A binder for the cyclic nucleotide-binding domain-containing protein of a Nitrospinota bacterium faced a problem of mixed chemistry. The site was largely helical, with leucines, isoleucines and methionines lying among basic and polar side chains, so a partner had to cover greasy surface while accommodating the charges around it.

The target sequence was: MRSIRVKKGDVVFAEGSISDAFYIILDGHFEISKLDSLGNKRLIGTLRPNEFFGEMGLITGESRTATVKALSHGELLIFSHDEFNDLLNKKPKFLRPILRVMAKRLSDSLPQAK

The starting design, a 92-residue minibinder, was: DDMSDKEVLEMYVKVFENADELFEKNRDKIKKILGVKSDKEAKKMLNELKKFMKDIEKKGEGEKAIDKIADKFGKDALRLILFLANALLQMN

Backbone model:
Amino acid sequence: MRSIRVKKGDVVFAEGSISDAFYIILDGHFEISKLDSLGNKRLIGTLRPNEFFGEMGLITGESRTATVKALSHGELLIFSHDEFNDLLNKKPKFLRPILRVMAKRLSDSLPQAK
Amino acid sequence: DDMSDKEVLEMYVKVFENADELFEKNRDKIKKILGVKSDKEAKKMLNELKKFMKDIEKKGEGEKAIDKIADKFGKDALRLILFLANALLQMN
């Protein structure tokens, strides 16, 4: 487990790149974005200290589904693929906050029965 | 604000209400996550997991859902649930 510092504007990873790490935000603000079908940037949201990102590609085995960029000077904890899997094997309850975050994303995004 | 454990479980039950479409679009990945080689085995496990989650929901035991799913089906079931949720999110 190690940390890195980032500067405003740094791209932590880009949509389509290889998923090789999980990140926890120690400091700074970050944006999540995707390209739509026309190639235009769509802002998905922003992330604050103590929030995390990069987990889904490690869970699913897929490439990054979004771009994460620093909006400020910041610092990140980095977990390698192996460190993340070891964490889950030893502490499966760590999946609880991930499951809750995903449920919230679905709740905000899915059409409601109307 | 934070969703209740009941609301979280309800959302994942909704994910599995889309299981046929999700499977048709993601069959190889689903089989890989589950460690099975056939569509029939994968579909059977999806149906069993859906039924199990609905039973937990009916009993009002949402706070125990994650642990119960992991105990019954293993941690790969939780990975599958997250994969399917993400796949459904991408479709919408």
């Amino acid at each position: 487990m190690r940390s890195i510092r980032v500067k405003k504007g740094d791209v932590v990873f880009a949509e389509g790149s290889i998923s090789d790490a999980f990140y926890i935000i120690l400091d700074g603000h970050f944006e999540i974005s995707k390209l739509d079908s026309l190639g235009n940037k769509r802002l998905i949201g922003t992330l604050r200290p103590n929030e995390f990102f990069g987990e889904m590609g490690l869970i699913t085995g897929e490439s990054r589904t979004a771009t994460v960029k620093a909006l400020s000077h910041g610092e990140l904890l980095i977990f390698s693929h192996d460190e993340f899997n070891d964490l889950l094997n030893k502490k499966p309850k760590f999946l609880r906050p991930i499951l809750r975050v995903m449920a919230k994303r679905l709740s905000d995004s899915l059409p409601q029965a109307k | 604000d934070d969703m209740s454990d009941k609301e979280v479980l309800e959302m994942y039950v909704k994910v599995f209400e889309n299981a046929d479409e999700l499977f048709e679009k993601n069959r190889d990945k689903i089989k890989k996550i589950l460690g099975v080689k056939s569509d029939k085995e994968a579909k059977k496990m999806l149906n069993e997991l859906k039924k199990f989650m609905k039973d937990i929901e009916k009993k009002g035991e949402g706070e125990k859902a994650i642990d119960k799913i992991a105990d019954k089906f293993g941690k790969d079931a939780l990975r599958l649930i997250l994969f399917l949720a993400n796949a459904l999110l991408q479709m919408n």

All structures and binding outcomes here were predicted, with no affinity measurement to support them. The binder initially met the target mainly through its first and fourth helices. Each design was made from, and compared with, the best so far, called the reference.

Replacing Ala85 with Val, in the binder's fourth helix, was expected to reduce affinity. Either residue lay against target Met102, so the extra bulk found no new partner. Meanwhile binder Tyr12 lost its hydrogen bond to the backbone of target Ala103, suggesting that the branched side chain disturbed the fit nearby.

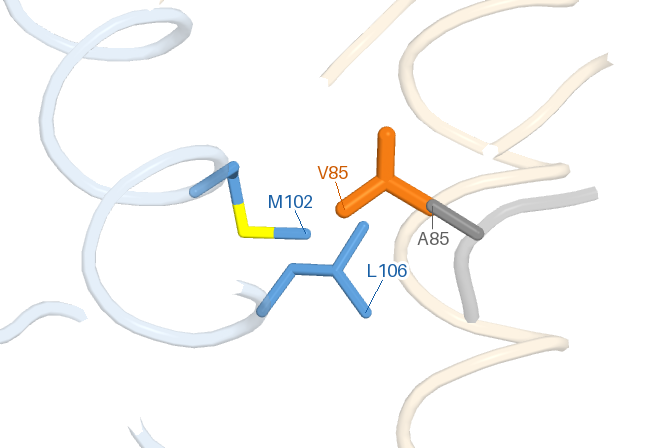
Ala85 to Val beside target Met102 and Leu106, with the old side chain gray, the new one orange and target residues blue. Only one of the repeated predictions is pictured each time, with dashes for its possible hydrogen bonds; some don't hold up in repeat predictions, and the text doesn't count them.

Leu89 to Glu, a turn further along, scored about level with the reference and was not kept. The leucine had rested on target Arg105 and Leu106. Glutamate formed a salt bridge with Arg105 and touched Met102 but left Leu106, apparently an even exchange of hydrophobic contact for charge pairing.

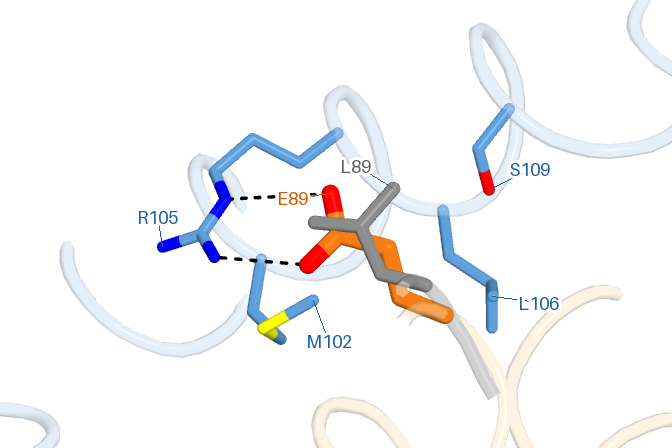
Leu89 to Glu near target Met102, Arg105, Leu106 and Ser109.

With Leu78 to Phe, also in the fourth helix, the design was expected to be a stronger binder. Leucine had reached only target Leu95, whereas the ring spanned Pro92, Leu95 and Leu99, and binder Ile66 and Ala70 also settled against Pro92. Fuller coverage of this nonpolar patch probably explained the gain, and the design became the reference.

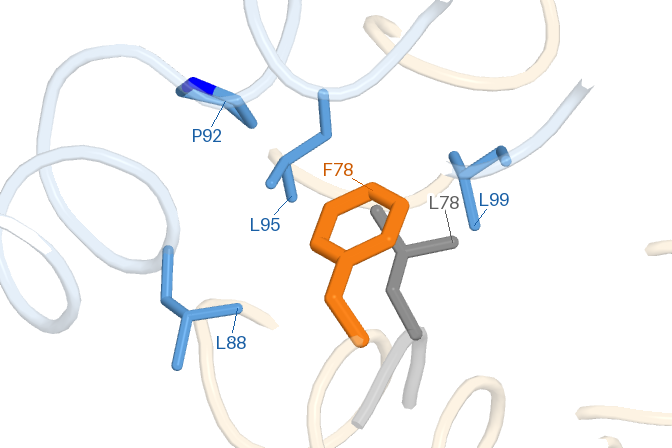
Leu78 to Phe among target Leu88, Pro92, Leu95 and Leu99.

Tyr12 to Ser, in the first helix, scored far below the reference. Tyrosine had lain across target Leu99 and Ala103 and hydrogen-bonded to the Leu99 backbone. Serine made no lasting contact, presumably because its hydroxyl lacked the ring that had carried it to the target.

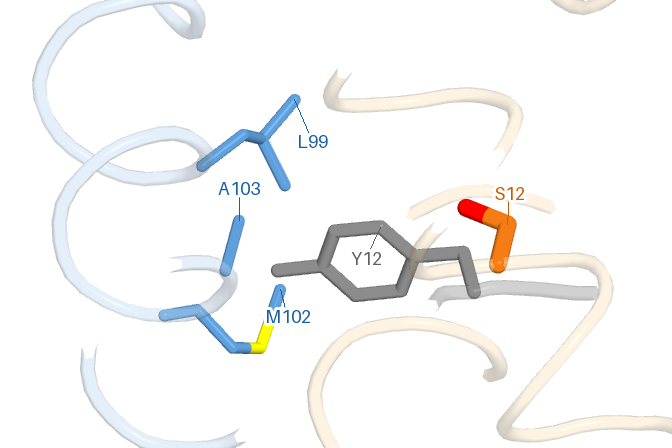
Tyr12 to Ser facing target Leu99, Met102 and Ala103.

Pairing Tyr12 to Phe with Arg79 to Tyr was expected to give a weaker binder. Phe12 touched target Leu99, Met102, Ala103 and Leu106 but gave up the backbone hydrogen bond. In the fourth helix, Tyr79 preserved arginine's contacts with target Ile59, Leu88 and Asn85 and added Phe84, while losing a hydrogen bond to the Leu58 backbone. The lost bonds may have outweighed the wider packing, though neither replacement could be blamed individually.

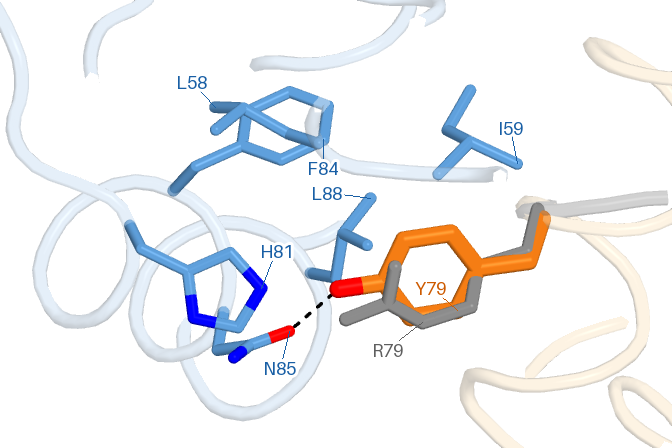
Arg79 to Tyr among target Leu58, Ile59, His81, Phe84, Asn85 and Leu88.

Phe78 to Arg scored below the reference. Arginine hydrogen-bonded to the backbone of target Leu88 and Asn89 and still touched Leu95, but abandoned Pro92 and Leu99. Polar bonds seemed a poor substitute for a ring on this hydrophobic patch.

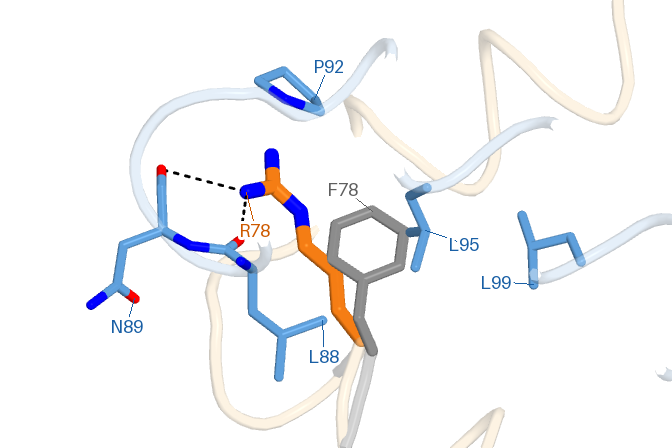
Phe78 to Arg near target Leu88, Asn89, Pro92, Leu95 and Leu99.

Together, Lys75 to Gly and Arg79 to Asn were expected to enhance affinity, and both were carried forward. These fourth-helix positions lay a turn apart. Glycine all but withdrew from target Leu88 and Asn89, where lysine had rested, and asparagine retained only Ile59 among arginine's partners. Binder Tyr12 gained target Met102, but the mostly diminished contacts did not explain the improvement, and this comparison could not apportion credit.

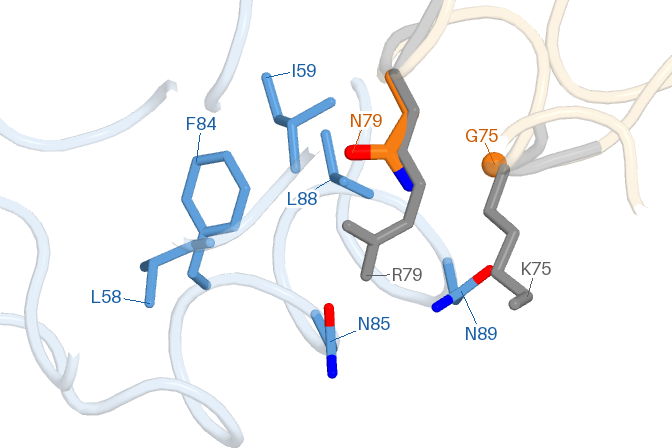
Lys75 to Gly and Arg79 to Asn near target Leu58, Ile59, Phe84, Asn85, Leu88 and Asn89.

On this new reference, Leu89 to Glu left predicted affinity essentially unchanged. It again traded target Leu106 for Met102 and a salt bridge with Arg105, suggesting that the position tolerated either chemistry. Leucine stayed.

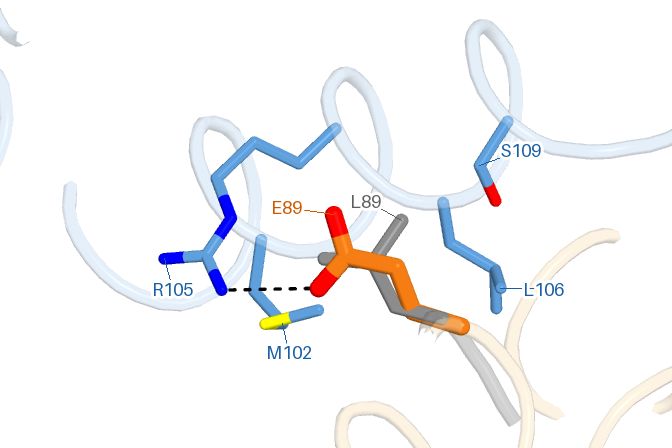
Leu89 to Glu beside target Met102, Arg105, Leu106 and Ser109.

Lys29 to Tyr, in the first helix, was expected to make a much weaker binder. Lysine had formed a salt bridge with Glu62 in a target loop. Tyrosine instead pressed against target Ile59 and Thr60 and hydrogen-bonded to the backbone from Ile59 to Gly61, while binder Ile33 and Asn79 lost Ile59. The ring probably crowded out its neighbors in addition to removing the charge pair.

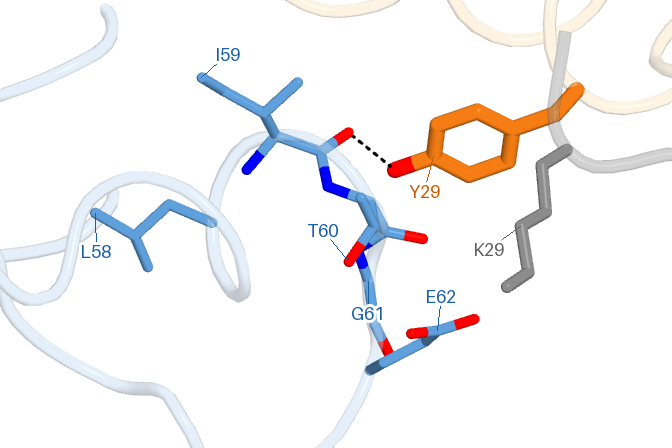
Lys29 to Tyr along target Leu58, Ile59, Thr60, Gly61 and Glu62.

Trimming Val15 to Ala in the same helix scored below the reference. Both residues only grazed target Leu106, so direct contact offered little explanation. Binder Leu82 lost target Leu99 and binder Asn92 lost target Leu110 as other contacts formed, so valine may have helped position the surrounding side chains.

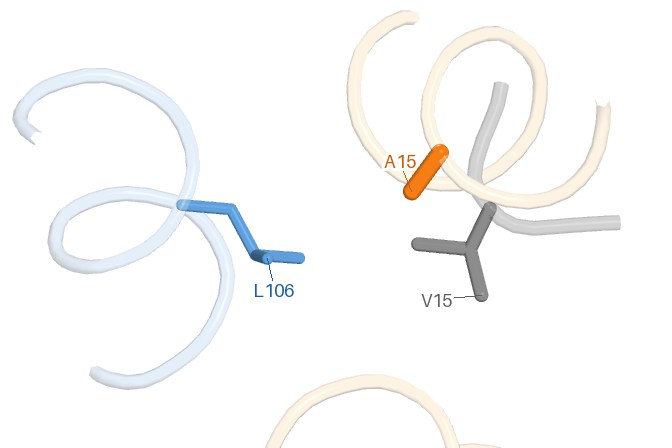
Val15 to Ala opposite target Leu106.

Asn79 to Glu was expected to reduce affinity. The side chain moved from target Ile59 to Leu88 and found no charged partner. Binder Ile33 also left Ile59, and the salt bridge from binder Lys29 to target Glu62 disappeared. An acid seemed ill suited to this largely nonpolar spot.

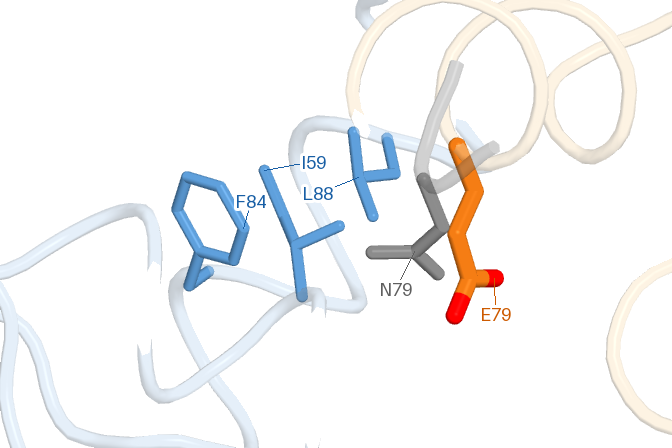
Asn79 to Glu near target Ile59, Phe84 and Leu88.

The Lys29 to Ala design also scored below the reference. Alanine could neither pair with target Glu62 nor hold any other contact, and the remaining interface was unchanged. This was cleaner evidence than the tyrosine that the salt bridge itself contributed.

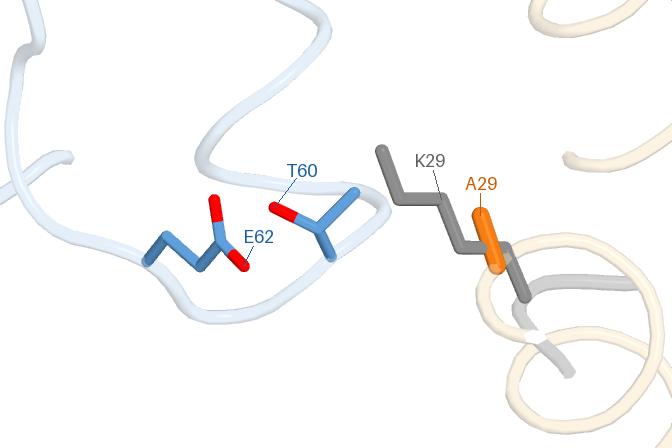
Lys29 to Ala facing target Thr60 and Glu62.

A weaker binder was expected from Tyr12 to Leu. Tyrosine in this reference covered target Leu99, Met102 and Ala103 and hydrogen-bonded to the backbone of Leu99 and Ala103. Leucine sustained none of this, so hydrophobicity alone appeared insufficient without the reach of the ring and its hydroxyl.

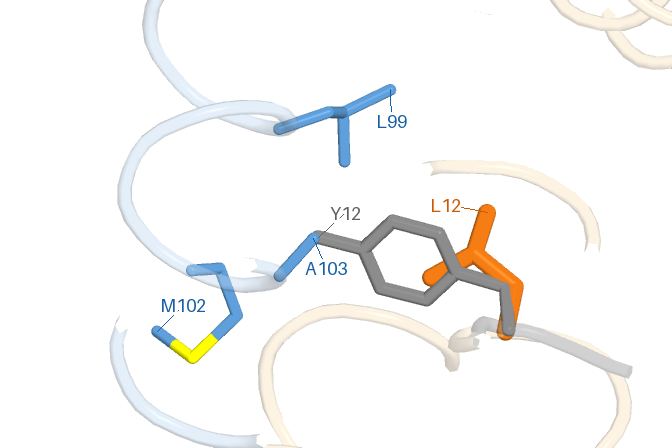
Tyr12 to Leu opposite target Leu99, Met102 and Ala103.

Asn86 to Ile, in the fourth helix, was expected to reduce affinity sharply. Isoleucine kept asparagine's contact with target Met56 and added Met102, so the contacts did not account for the drop. Its branched shape or lack of polarity may have fitted poorly here.

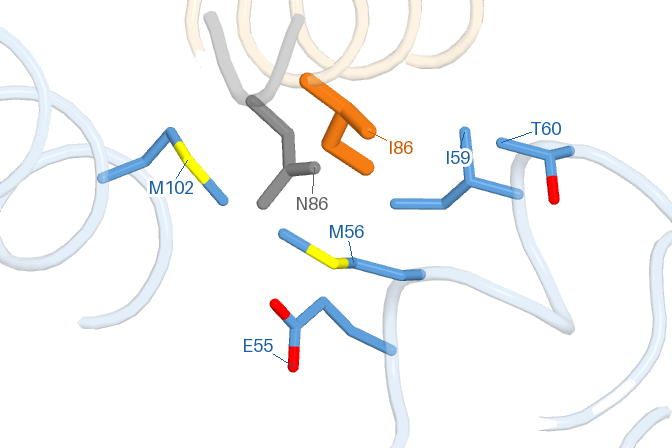
Asn86 to Ile among target Glu55, Met56, Ile59, Thr60 and Met102.

Asn86 to Ala scored below the reference too, though less severely. Contact with target Met56 survived, but binder Tyr12 lost target Met102 and its bond to Ala103, and binder Ile33 lost target Ile59. Since both nonpolar replacements fell short, asparagine's polarity or shape probably mattered, although it showed no hydrogen bond to the target in the reference.

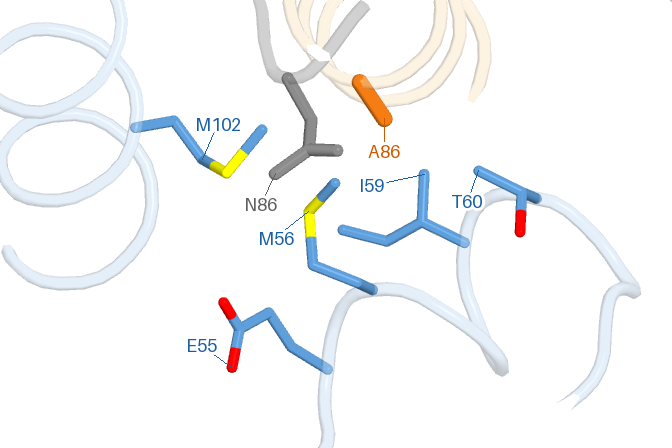
Asn86 to Ala among target Glu55, Met56, Ile59, Thr60 and Met102.

Asn79 to Arg was expected to enhance affinity and gave a new reference. Where asparagine had touched only target Ile59, arginine lay along Ile59 and Leu88 and hydrogen-bonded to Asn85 and Asn89, its long stem and polar tip apparently suiting both kinds of surface. Because this restored the original residue, the earlier paired gain could now be attributed to Gly75, perhaps through relief of crowding or of repulsion between neighboring positive charges.

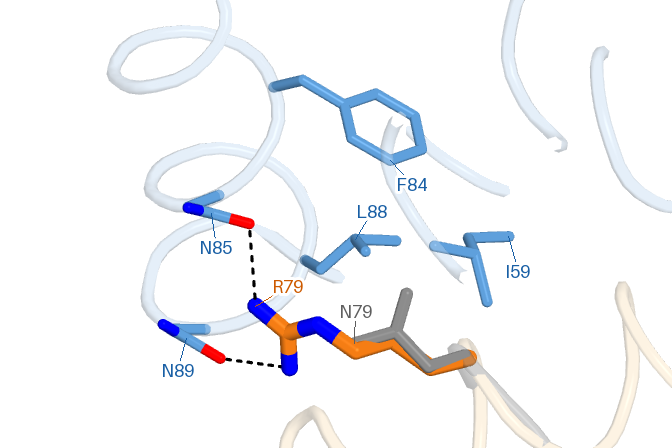
Asn79 to Arg near target Ile59, Phe84, Asn85, Leu88 and Asn89.

Phe83 to Arg, a turn along the same helix, scored far below the reference. Phenylalanine had rested on target Thr60, whereas arginine shifted to Ile59 and bonded to its backbone. Binder Ile33 lost Ile59 and binder Arg79 lost its bond to target Asn89. New salt bridges from binder Asp67 to target Lys93 and Arg96 did not compensate, suggesting that the ring supported the packing here.

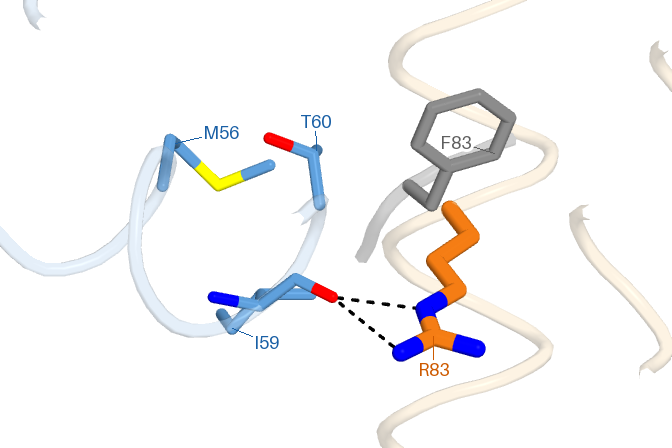
Phe83 to Arg beside target Met56, Ile59 and Thr60.

The best design overall therefore differed from the start only by Leu78 to Phe and Lys75 to Gly. It was expected to be a much stronger binder than the starting design, and its interface was modelled with confidence.

Its sequence was: DDMSDKEVLEMYVKVFENADELFEKNRDKIKKILGVKSDKEAKKMLNELKKFMKDIEKKGEGEKAIDKIADKFGGDAFRLILFLANALLQMN

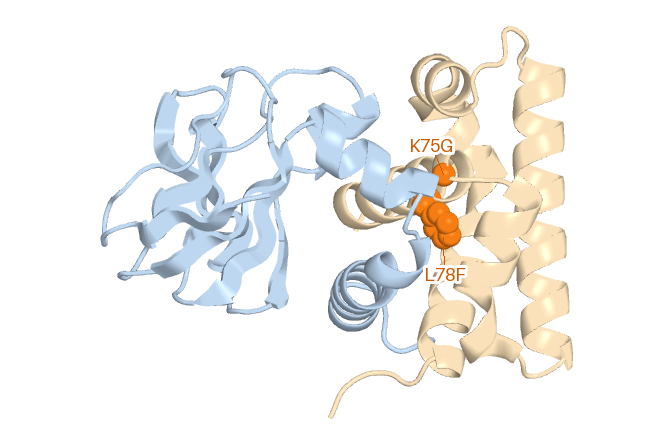
The final complex, with the target pale blue, the binder pale orange and the side chains that differ from the start as orange spheres.

The predictions favored aromatic residues at three binder positions: Phe78 over target Pro92, Leu95 and Leu99, Tyr12 with its hydrogen bonds to the backbone of target Leu99 and Ala103, and Phe83 against target Thr60. Around these they favored Lys29 paired with target Glu62, Arg79 reaching target Asn85 and Asn89, and Gly75 beside it. Val15, Ala85 and Asn86 were best left alone, while position 89 accepted leucine or glutamate. The changes to avoid, by these predictions, were arginine in place of either phenylalanine, smaller residues at 12, an acid at 79, loss of the lysine at 29, and branched side chains at 85 or 86, even where they offered new contacts.